Supplementary note: substitutions in a helical minibinder against an OmpR/PhoB-type domain

The target surface considered here poses a mixed chemical problem. Its centre is greasy, built from alanine, valine, leucine, tyrosine and phenylalanine side chains, but charged residues of both signs surround it, and a glycine-containing loop along one side offers backbone rather than side chains. A binder must fill the greasy part closely without placing the wrong charge or an unsatisfied polar group at its margin. The target is the OmpR/PhoB-type domain-containing protein from Chloroflexota, and the binder is an 87-residue minibinder. Structures and outcomes alike were computed, not measured, so whether any of these designs binds is unknown.

Target sequence: MAHLSINVLGGLSVSKRDEIISSFESDKVRALLAYLVVEVGRTHRRGTLAGLLWPDCSEQTAHHNLSQVLFNLRKVLGDHSANPPYLQITRDAIQFNRGSDYSLDLEQFNTNYSAFEKSQVQ
Starting binder sequence: DKERKFLEEQINEMEESIKKIPNPELRKLLEEQAKVFKEQFPRFEEKEEKKEKNGDDDDDDEVFVLFIILMALYNLFMRLINKILQQ

In silico complex, binder last:
């Protein structure tokens, strides 16, 4: 099974099929992945991500860089061959797919919050 | 350092907001999860000190990734805290 294991606590660590992924082309690629998975399922506008990762660049340069970083991230994750894909990408937005085959060390936090919300329904 | 000061202010704001939660069981749960965030900060400080001593550009990139992770965790925690406080 192609399972993506992601740990963000203590720094970004990613493995696939129990093999550590060390082929990220830059720390910007790593930063993008980390940001998307911490807020998994949340849709992020491309302009927001571009400004976050390249705050000192022009808007045009930041968007170009984001496109390059996103291409490299998809390559590293094997996203083109994943079903379902790890990333949901539209013209204006990007999000990490909660329905993809992954695990995240923060997931216990999200589970506890969901349980709290359900207990307060009514 | 600008990034360090920014993160320290965010940790302080998070802790003050948690104190406002009236439900003691929920406040304790969020305090426990906030410890996870705070445990990342000494690692950020260690890498920042190494960068300052060495002046190595590669260390800058590692500090940047850790900064992004800490910012994202802060945003996540504050969204949850603020949602609870709205109730």
């Amino acid at each position: 099974m192609a399972h993506l294991s992601i740990n963000v606590l203590g720094g970004l660590s990613v493995s696939k099929r129990d093999e550590i992924i060390s082929s990220f082309e830059s720390d910007k690629v790593r930063a993008l992945l980390a940001y998307l998975v911490v807020e998994v399922g949340r849709t992020h506008r491309r302009g927001t991500l571009a400004g976050l990762l390249w705050p000192d660049c022009s808007e045009q340069t930041a968007h170009h860089n984001l496109s390059q970083v996103l291409f490299n991230l998809r390559k590293v994750l094997g996203d083109h061959s994943a079903n379902p894909p790890y990333l949901q990408i539209t013209r204006d937005a990007i999000q990490f797919n909660r329905g993809s085959d992954y695990s995240l060390d923060l997931e216990q936090f999200n589970t506890n919050y969901s349980a709290f919300e359900k207990s307060q329904v009514q | 350092d600008k990034e360090r000061k920014f993160l320290e202010e965010q940790i302080n704001e998070m802790e003050e907001s948690i104190k406002k939660i009236p439900n003691p069981e929920l406040r304790k749960l969020l305090e426990e999860q906030a410890k996870v965030f705070k445990e990342q900060f000494p690692r950020f400080e260690e890498k920042e000190e190494k960068k300052e001593k060495n002046g190595d550009d590669d260390d800058d990139d590692e500090v940047f990734v850790l900064f992004i992770i800490l910012m994202a965790l802060y945003n996540l925690f504050m969204r949850l805290i603020n949602k609870i406080l709205q109730q």

In the starting model, binder helix 3 crossed the greasy centre. Phe64, Ile68, Ile69, Ala72 and Leu73 lay against target residues that included Ala31, Ala34, Tyr35, Val38 and Leu53. Binder helix 2 ran alongside, with Val36 and Gln40 at target Leu9 and Leu26 at target Phe116. Each candidate below was compared with the template, meaning the best design up to that point.

Candidate 1 combined phenylalanine in place of Leu29, isoleucine in place of Val36 and valine in place of Leu76. In the template, Leu29 lay against target Asn112, Val36 against target Leu9, and Leu76 against target Val38 and Phe109. If these substitutions were introduced, the predicted verdict for binding was impairment. The complex was not modelled with confidence, so no new contacts could be read. All three residues stayed hydrophobic, which suggests that altered size, not lost greasiness, upset the packing; the responsible position is unresolved. The template was retained.

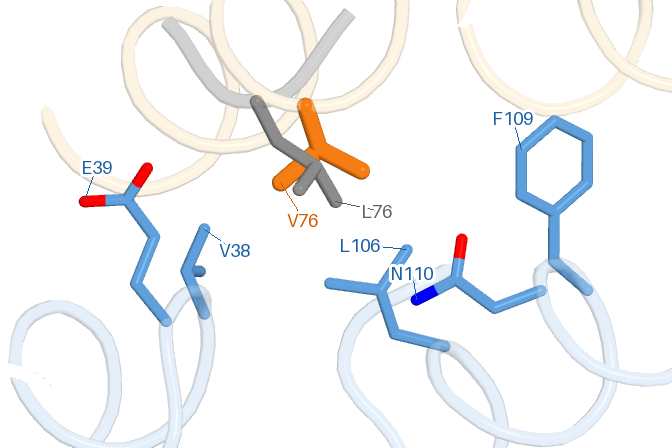
Close-up of valine in place of Leu76 (old side chain gray, new one orange), with target residues Val38, Glu39, Leu106, Phe109 and Asn110 in blue. Only one of the repeated predictions is pictured each time, with dashes for its possible hydrogen bonds; the text follows the consensus of the predictions, so the two can differ.

Candidate 2 carried serine in place of Val36, leucine in place of Phe64 and leucine in place of Arg79. Val36 touched target Leu9; Phe64, on helix 3, sat among target Lys28, Ala31 and Leu53; Arg79 formed a salt bridge with target Glu39 while lying close to the like-charged Arg42. A quick pass on this trio: it seemed to hurt predicted binding, and by a large margin. The binder could not be placed reliably. Loss of the charge pairing with Glu39 is one plausible contributor, though the other two changes could also have mattered. The template was unchanged.

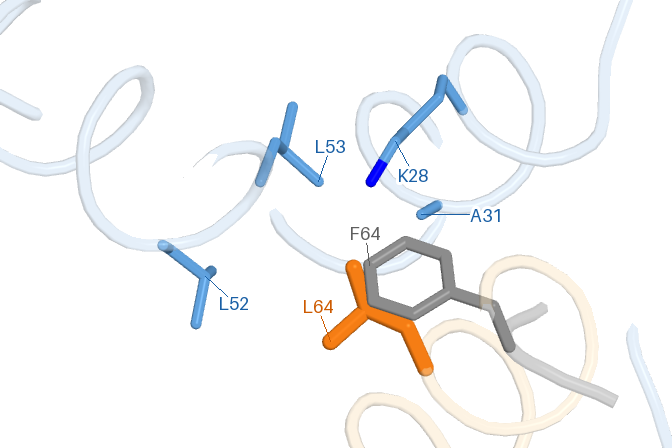
Close-up of leucine in place of Phe64, with target residues Lys28, Ala31, Leu52 and Leu53.

Candidate 3 placed isoleucine at Val36, methionine at Val65 and leucine at Ile84. Val36 contacted target Leu9, Val65 contacted target Asp27 and Arg30, and Ile84 contacted target Phe116. Against the template, the combination was predicted to leave a much poorer binder. No trustworthy pose emerged from which to read contacts. Since every replacement was again hydrophobic, side-chain shape is the likelier problem, but the three effects cannot be separated. The template stood.

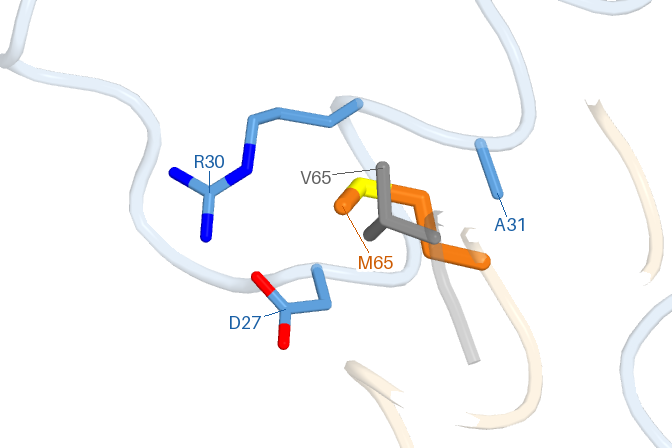
Close-up of methionine in place of Val65, with target residues Asp27, Arg30 and Ala31.

Candidate 4 introduced asparagine in place of Leu66, valine in place of Ile69 and serine in place of Ala72, all on helix 3. Leu66 only grazed target Gly11. Ile69 was a central residue, meeting target Val8, Gly11, Leu12 and Ala34, and Ala72 lay against target Tyr35 and Val38. Once this variant was considered, predicted binding was expected to decrease greatly relative to the template. The modelled arrangement was too uncertain to show what the new side chains touched. Two added polar groups and one shortened side chain probably suited this greasy surface less well. The template was kept.

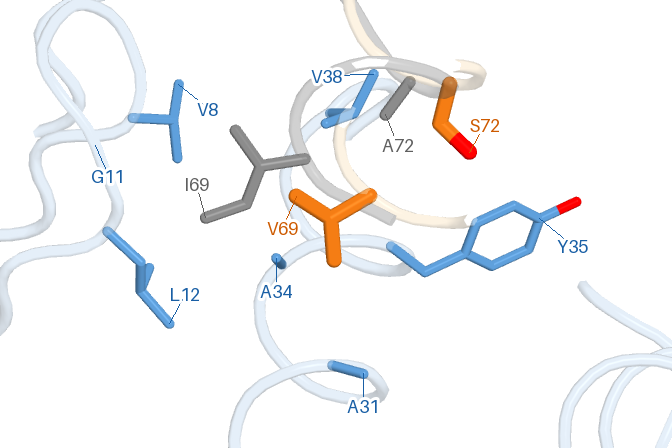
Close-up of valine in place of Ile69 and serine in place of Ala72, with target residues Val8, Gly11, Leu12, Ala31, Ala34, Tyr35 and Val38.

Candidate 5 combined tryptophan in place of Ile68, threonine in place of Leu73 and leucine in place of Phe77. Ile68 packed among target Ala31, Tyr35 and Leu52; Leu73 met target Val38 and Leu106; Phe77 met target Phe109. The model suggested that this set strongly hindered recognition of the target. Its interface was not resolved with confidence. Tryptophan is much larger than isoleucine and may not have fitted beside Ala31, although the other substitutions were not tested apart from it. Nothing was carried forward.

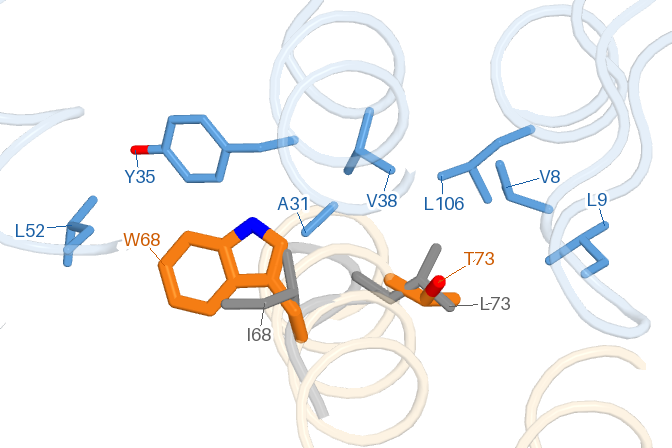
Close-up of tryptophan in place of Ile68 and threonine in place of Leu73, with target residues Val8, Leu9, Ala31, Tyr35, Val38, Leu52 and Leu106.

Candidate 6 carried phenylalanine in place of Leu26, isoleucine in place of Glu62 and tryptophan in place of Phe64. Leu26 touched target Phe116, Glu62 made only marginal contact with target Asp27, and Phe64 was lodged against target Lys28, Ala31 and Leu53. If this set were introduced, the verdict for binding was predicted to be severe impairment. The new contacts could not be established. Each replacement was hydrophobic, and two were larger than the residues they replaced, so crowding is a reasonable but unproven explanation. The template remained in place.

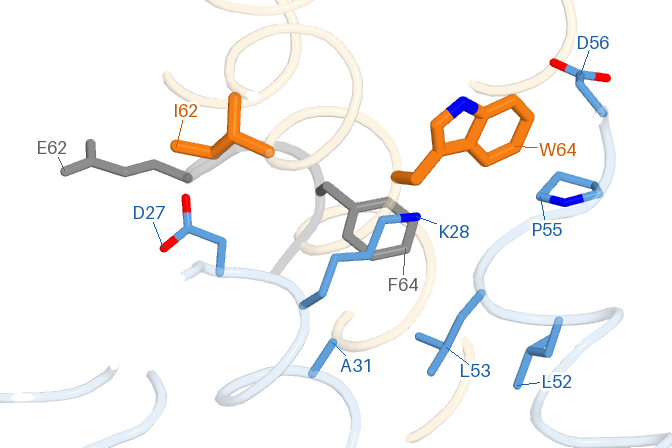
Close-up of tryptophan in place of Phe64 and isoleucine in place of Glu62, with target residues Asp27, Lys28, Ala31, Leu52, Leu53, Pro55 and Asp56.

Candidate 7 placed valine at Asp61, leucine at Ile69 and aspartate at Arg79. Asp61, in the loop before helix 3, lay against target Asp27 despite their like charges. Ile69 touched target Val8, Gly11, Leu12 and Ala34, and Arg79 was paired with target Glu39. A quick pass on the three together: they seemed to hurt predicted binding badly. No dependable pose was obtained. Aspartate at position 79 would replace an attraction to Glu39 with a repulsion, a likely part of the loss. The template was not altered.

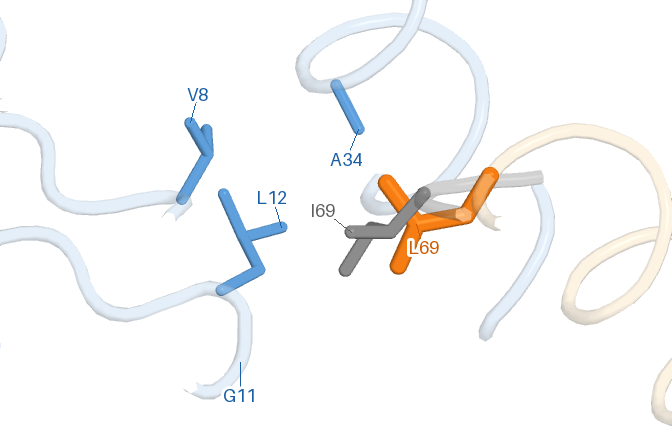
Close-up of leucine in place of Ile69, with target residues Val8, Gly11, Leu12 and Ala34.

Candidate 8 combined histidine in place of Asp61, methionine in place of Phe64 and leucine in place of Ile69. The replaced residues contacted, respectively, target Asp27; target Lys28, Ala31 and Leu53; and target Val8, Gly11, Leu12 and Ala34. Against the template, this trio was predicted to leave a far poorer binder. The contacts it would make remained undetermined. Removing the like charge near Asp27 did not rescue the design, and the loss of an aromatic ring at position 64 may have contributed. The template carried on unchanged.

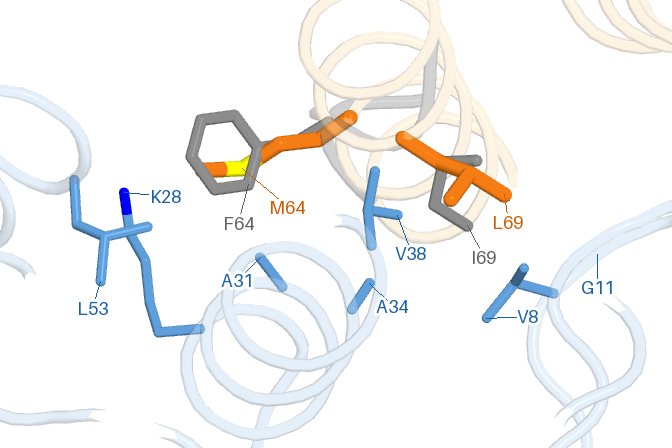
Close-up of leucine in place of Ile69 and methionine in place of Phe64, with target residues Val8, Gly11, Lys28, Ala31, Ala34, Val38 and Leu53.

Candidate 9 introduced tyrosine in place of Phe64, isoleucine in place of Val65 and arginine in place of Leu66. Phe64 touched target Lys28, Ala31 and Leu53; Val65 touched target Asp27 and Arg30; Leu66 was at the fringe, near target Gly11. Once this variant was considered, predicted binding was expected to fall far below the template. The model gave no secure placement. Tyrosine keeps the ring but adds a polar hydroxyl, and arginine adds a charge; either could be costly in a greasy contact. None of the three was adopted.

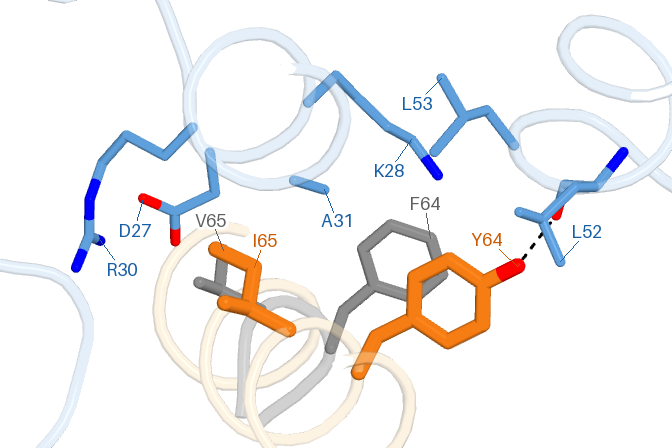
Close-up of tyrosine in place of Phe64 and isoleucine in place of Val65, with target residues Asp27, Lys28, Arg30, Ala31, Leu52 and Leu53.

Candidate 10 carried alanine in place of Glu32 on helix 2, and alanine in place of Val63 and phenylalanine in place of Tyr74 on helix 3. None of the original residues made a steady contact with the target. The model suggested that this combination enhanced recognition of the target. The new residues made no steady target contact either, so the interface does not explain the gain; an effect within the binder itself is possible. All three substitutions were carried into the new template.

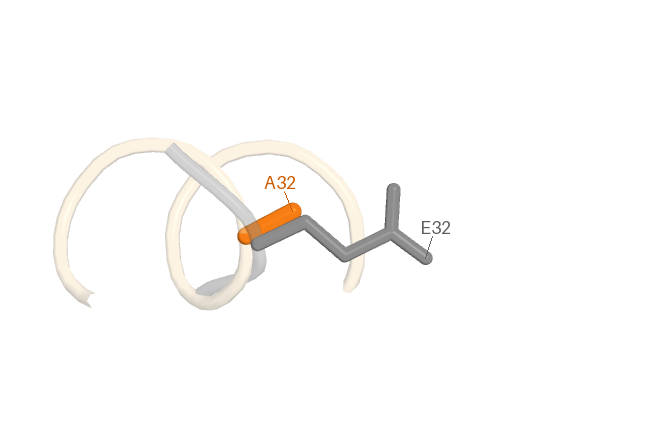
Close-up of alanine in place of Glu32, where no target residue is close enough to be drawn.

Candidate 11 placed isoleucine at Leu26, valine at Ile69 and methionine at Arg79. Leu26 lay on target Phe116, Ile69 on target Val8, Gly11, Leu12 and Ala34, and Arg79 was again paired with target Glu39. If these changes were made, the predicted verdict for binding was marked impairment. The complex lacked a confident arrangement. Methionine cannot form the salt bridge with Glu39, which may account for some of the loss, but the other substitutions could not be excluded. The template from candidate 10 was kept.

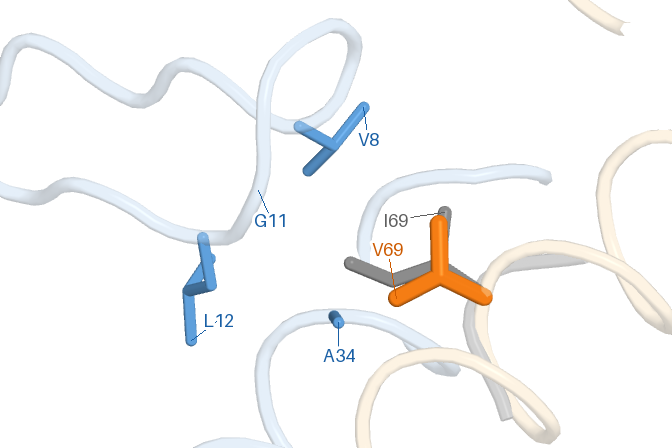
Close-up of valine in place of Ile69, with target residues Val8, Gly11, Leu12 and Ala34.

Candidate 12 combined aspartate in place of Leu26, tyrosine in place of Asp59 and alanine in place of Ile84. Leu26 packed against target Phe116, Asp59 barely reached target Asp27, and Ile84 made no steady contact in this template. A quick pass on the set: it seemed to help predicted binding, by a large margin. Asp26 still touched Phe116 and gained a hydrogen bond to target Gln120, Ala84 now met Phe116, and Tyr59 had no steady contact. The polar partner at Gln120 may have helped, but credit cannot be divided among the three. All were carried forward.

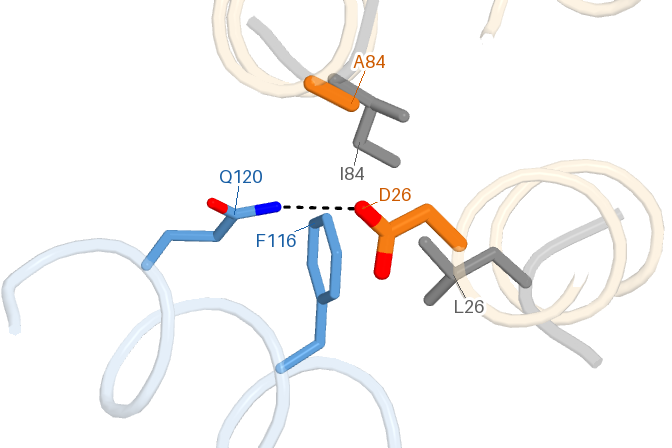
Close-up of aspartate in place of Leu26 and alanine in place of Ile84, with target residues Phe116 and Gln120.

Candidate 13 introduced valine in place of Gln40, threonine in place of Leu66 and glutamate in place of Lys83. Gln40 packed on target Leu9 and hydrogen-bonded to the backbone of target Gly10; Leu66 brushed target Gly10 and Gly11; Lys83 lay against target Gln120. Against the template, the trio was predicted to leave a poorer binder. Val40 kept Leu9 but lost the hydrogen bond, and neither Thr66 nor Glu83 held a steady contact. The loss of these interactions together is the probable reason. The template was retained.

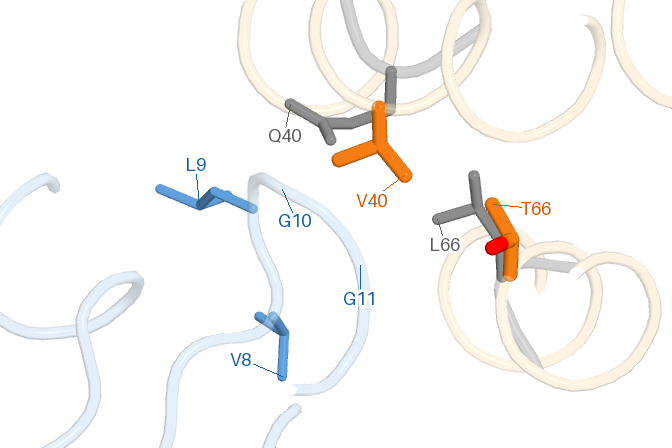
Close-up of valine in place of Gln40 and threonine in place of Leu66, with target residues Val8, Leu9, Gly10 and Gly11.

Candidate 14 carried serine in place of Asp26, methionine in place of Leu76 and histidine in place of Lys83. Asp26 touched target Phe116 and hydrogen-bonded to target Gln120, Leu76 made slight contact with target Val38, and Lys83 lay against Gln120. Once this variant was considered, predicted binding was expected to stay about level with the template. Ser26 kept Phe116 without the hydrogen bond, Met76 lightly touched target Val38, Phe109 and Asn110, and His83 moved to target Tyr113. Binder Asp60 also came near the like-charged target Asp27. Gains and losses may have offset one another. The template did not change.

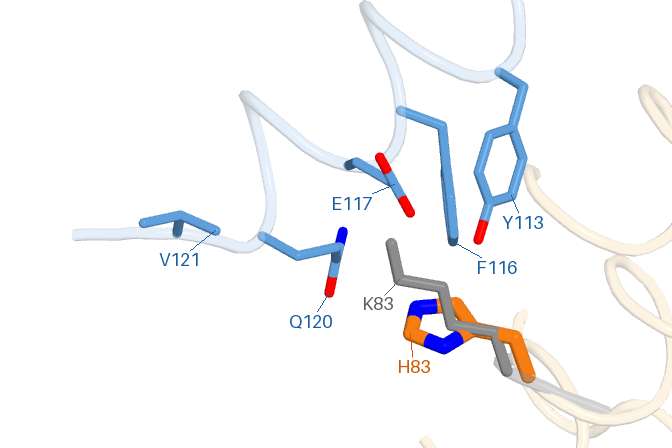
Close-up of histidine in place of Lys83, with target residues Tyr113, Phe116, Glu117, Gln120 and Val121.

Candidate 15 placed tryptophan at Phe64, methionine at Leu66 and lysine at Leu73. Phe64 contacted target Lys28, Ala31 and Leu53, Leu66 skimmed target Gly10 and Gly11, and Leu73 packed on target Val38 and Leu106. The model suggested that these substitutions greatly hindered recognition of the target. No reliable new contacts were available. A lysine charge facing Val38 and Leu106 is an unfavorable match and a likely contributor, alongside the bulkier ring at position 64. The template was left as it was.

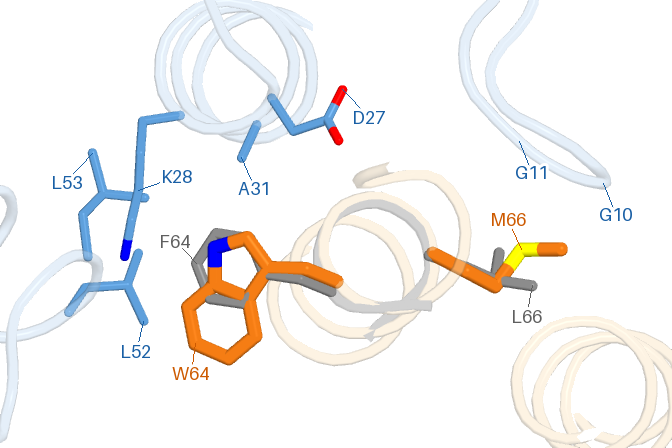
Close-up of tryptophan in place of Phe64 and methionine in place of Leu66, laid onto the earlier design's pose, with target residues Gly10, Gly11, Asp27, Lys28, Ala31, Leu52 and Leu53.

Candidate 16 combined aspartate in place of Glu13 and alanine in place of Lys19, both on helix 1 and away from the target, with histidine in place of Gln33 on helix 2, which packed on target Tyr113. If this set were introduced, the predicted verdict for binding was essentially no change. His33 shifted to target Phe109, while the helix 1 positions still made no steady contact. Exchanging one aromatic neighbour for another may explain the small net effect. These substitutions were not carried forward.

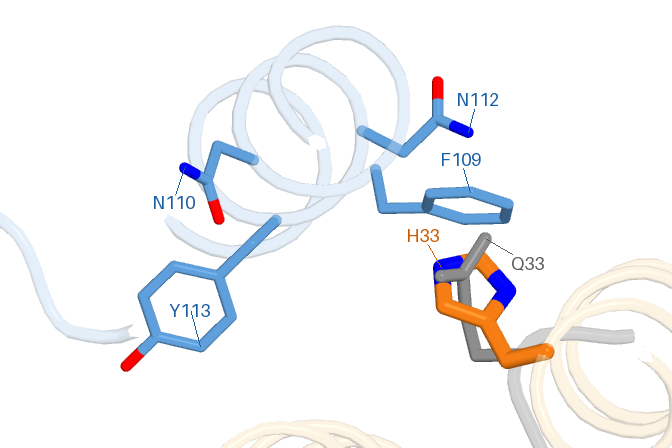
Close-up of histidine in place of Gln33, with target residues Phe109, Asn110, Asn112 and Tyr113.

Candidate 17 introduced leucine in place of Lys47, methionine in place of Leu73 and valine in place of Leu76. Lys47 scarcely touched target Gly10, Leu73 packed on target Val38 and Leu106, and Leu76 made slight contact with Val38. A quick pass on the three: they seemed to help predicted binding. Leu47 remained marginal at Gly10, Met73 met target Leu9 and Leu106, and Val76 packed on target Val38, Glu39 and Tyr113. Binder Arg43 gained a hydrogen bond to the backbone of Gly10, whereas Ala84 lost Phe116. The broader contacts at positions 73 and 76 may have outweighed that loss, but no single substitution can be credited. All three were carried forward.

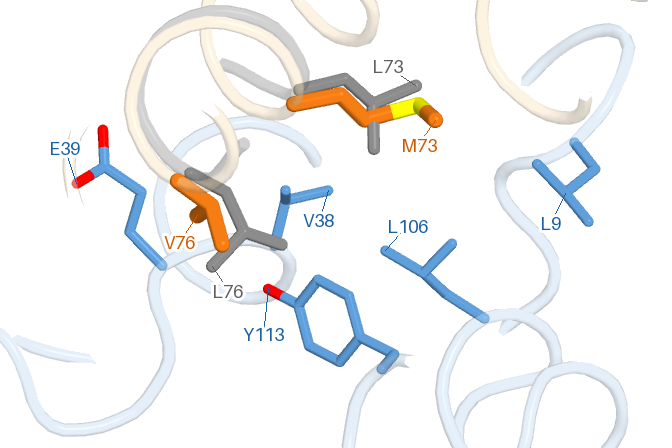
Close-up of methionine in place of Leu73 and valine in place of Leu76, with target residues Leu9, Val38, Glu39, Leu106 and Tyr113.

The overall best design was therefore candidate 17, which combined the substitutions of candidates 10, 12 and 17 and was predicted to be far better than the starting binder.

Final binder sequence: DKERKFLEEQINEMEESIKKIPNPEDRKLLEAQAKVFKEQFPRFEELEEKKEKNGDDDYDDEAFVLFIILMAMFNVFMRLINKALQQ

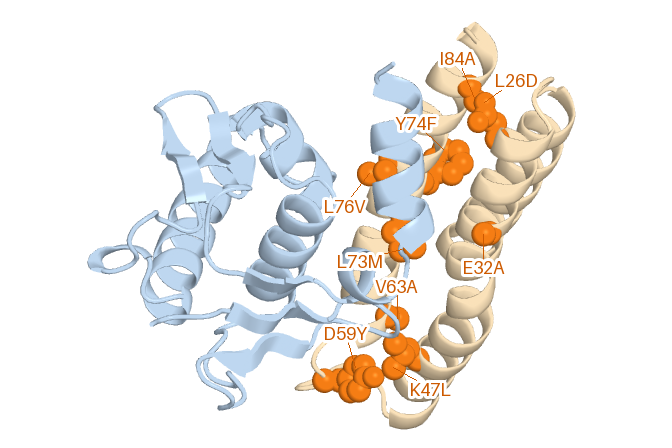
The whole final complex, with the target pale blue, the binder pale orange and the side chains that differ from the start shown as orange spheres.

Taken together, the predictions favor a binder that keeps a close-fitting hydrophobic face on helix 3. Phe64, Val65, Ile68, Ile69 and Ala72 carried that face against target Ala31, Ala34, Tyr35, Val38, Leu52 and Leu53, and every candidate that altered any of them ranked far worse. This held for larger, smaller and more polar replacements, though always in combination, so the cost of each change remains unknown. Position 73 favored a flexible hydrophobic residue: leucine and methionine appeared in successful designs, while threonine and lysine appeared only in failures. Position 76 depended on its surroundings, since valine occurred in both a poorer and a better candidate.

At the margins, the predictions favor matched polar groups. Arg79 paired with target Glu39, and its replacement by leucine, aspartate or methionine always accompanied a large loss. Gln40 served both target Leu9 and the backbone of Gly10, and is best kept. Near target Phe116 and Gln120, position 26 accepted aspartate or serine at a similar predicted level, so the hydrogen bond to Gln120 does not appear essential. Position 83 tolerated lysine or histidine, while glutamate appeared only in a poorer candidate. What to avoid, then, is polar or charged side chains against the greasy centre, bulky rings beside Ala31, and loss of the positive charge facing Glu39. Residues away from the target also deserve attention, because the gain of candidate 10 came without any change in steady contacts.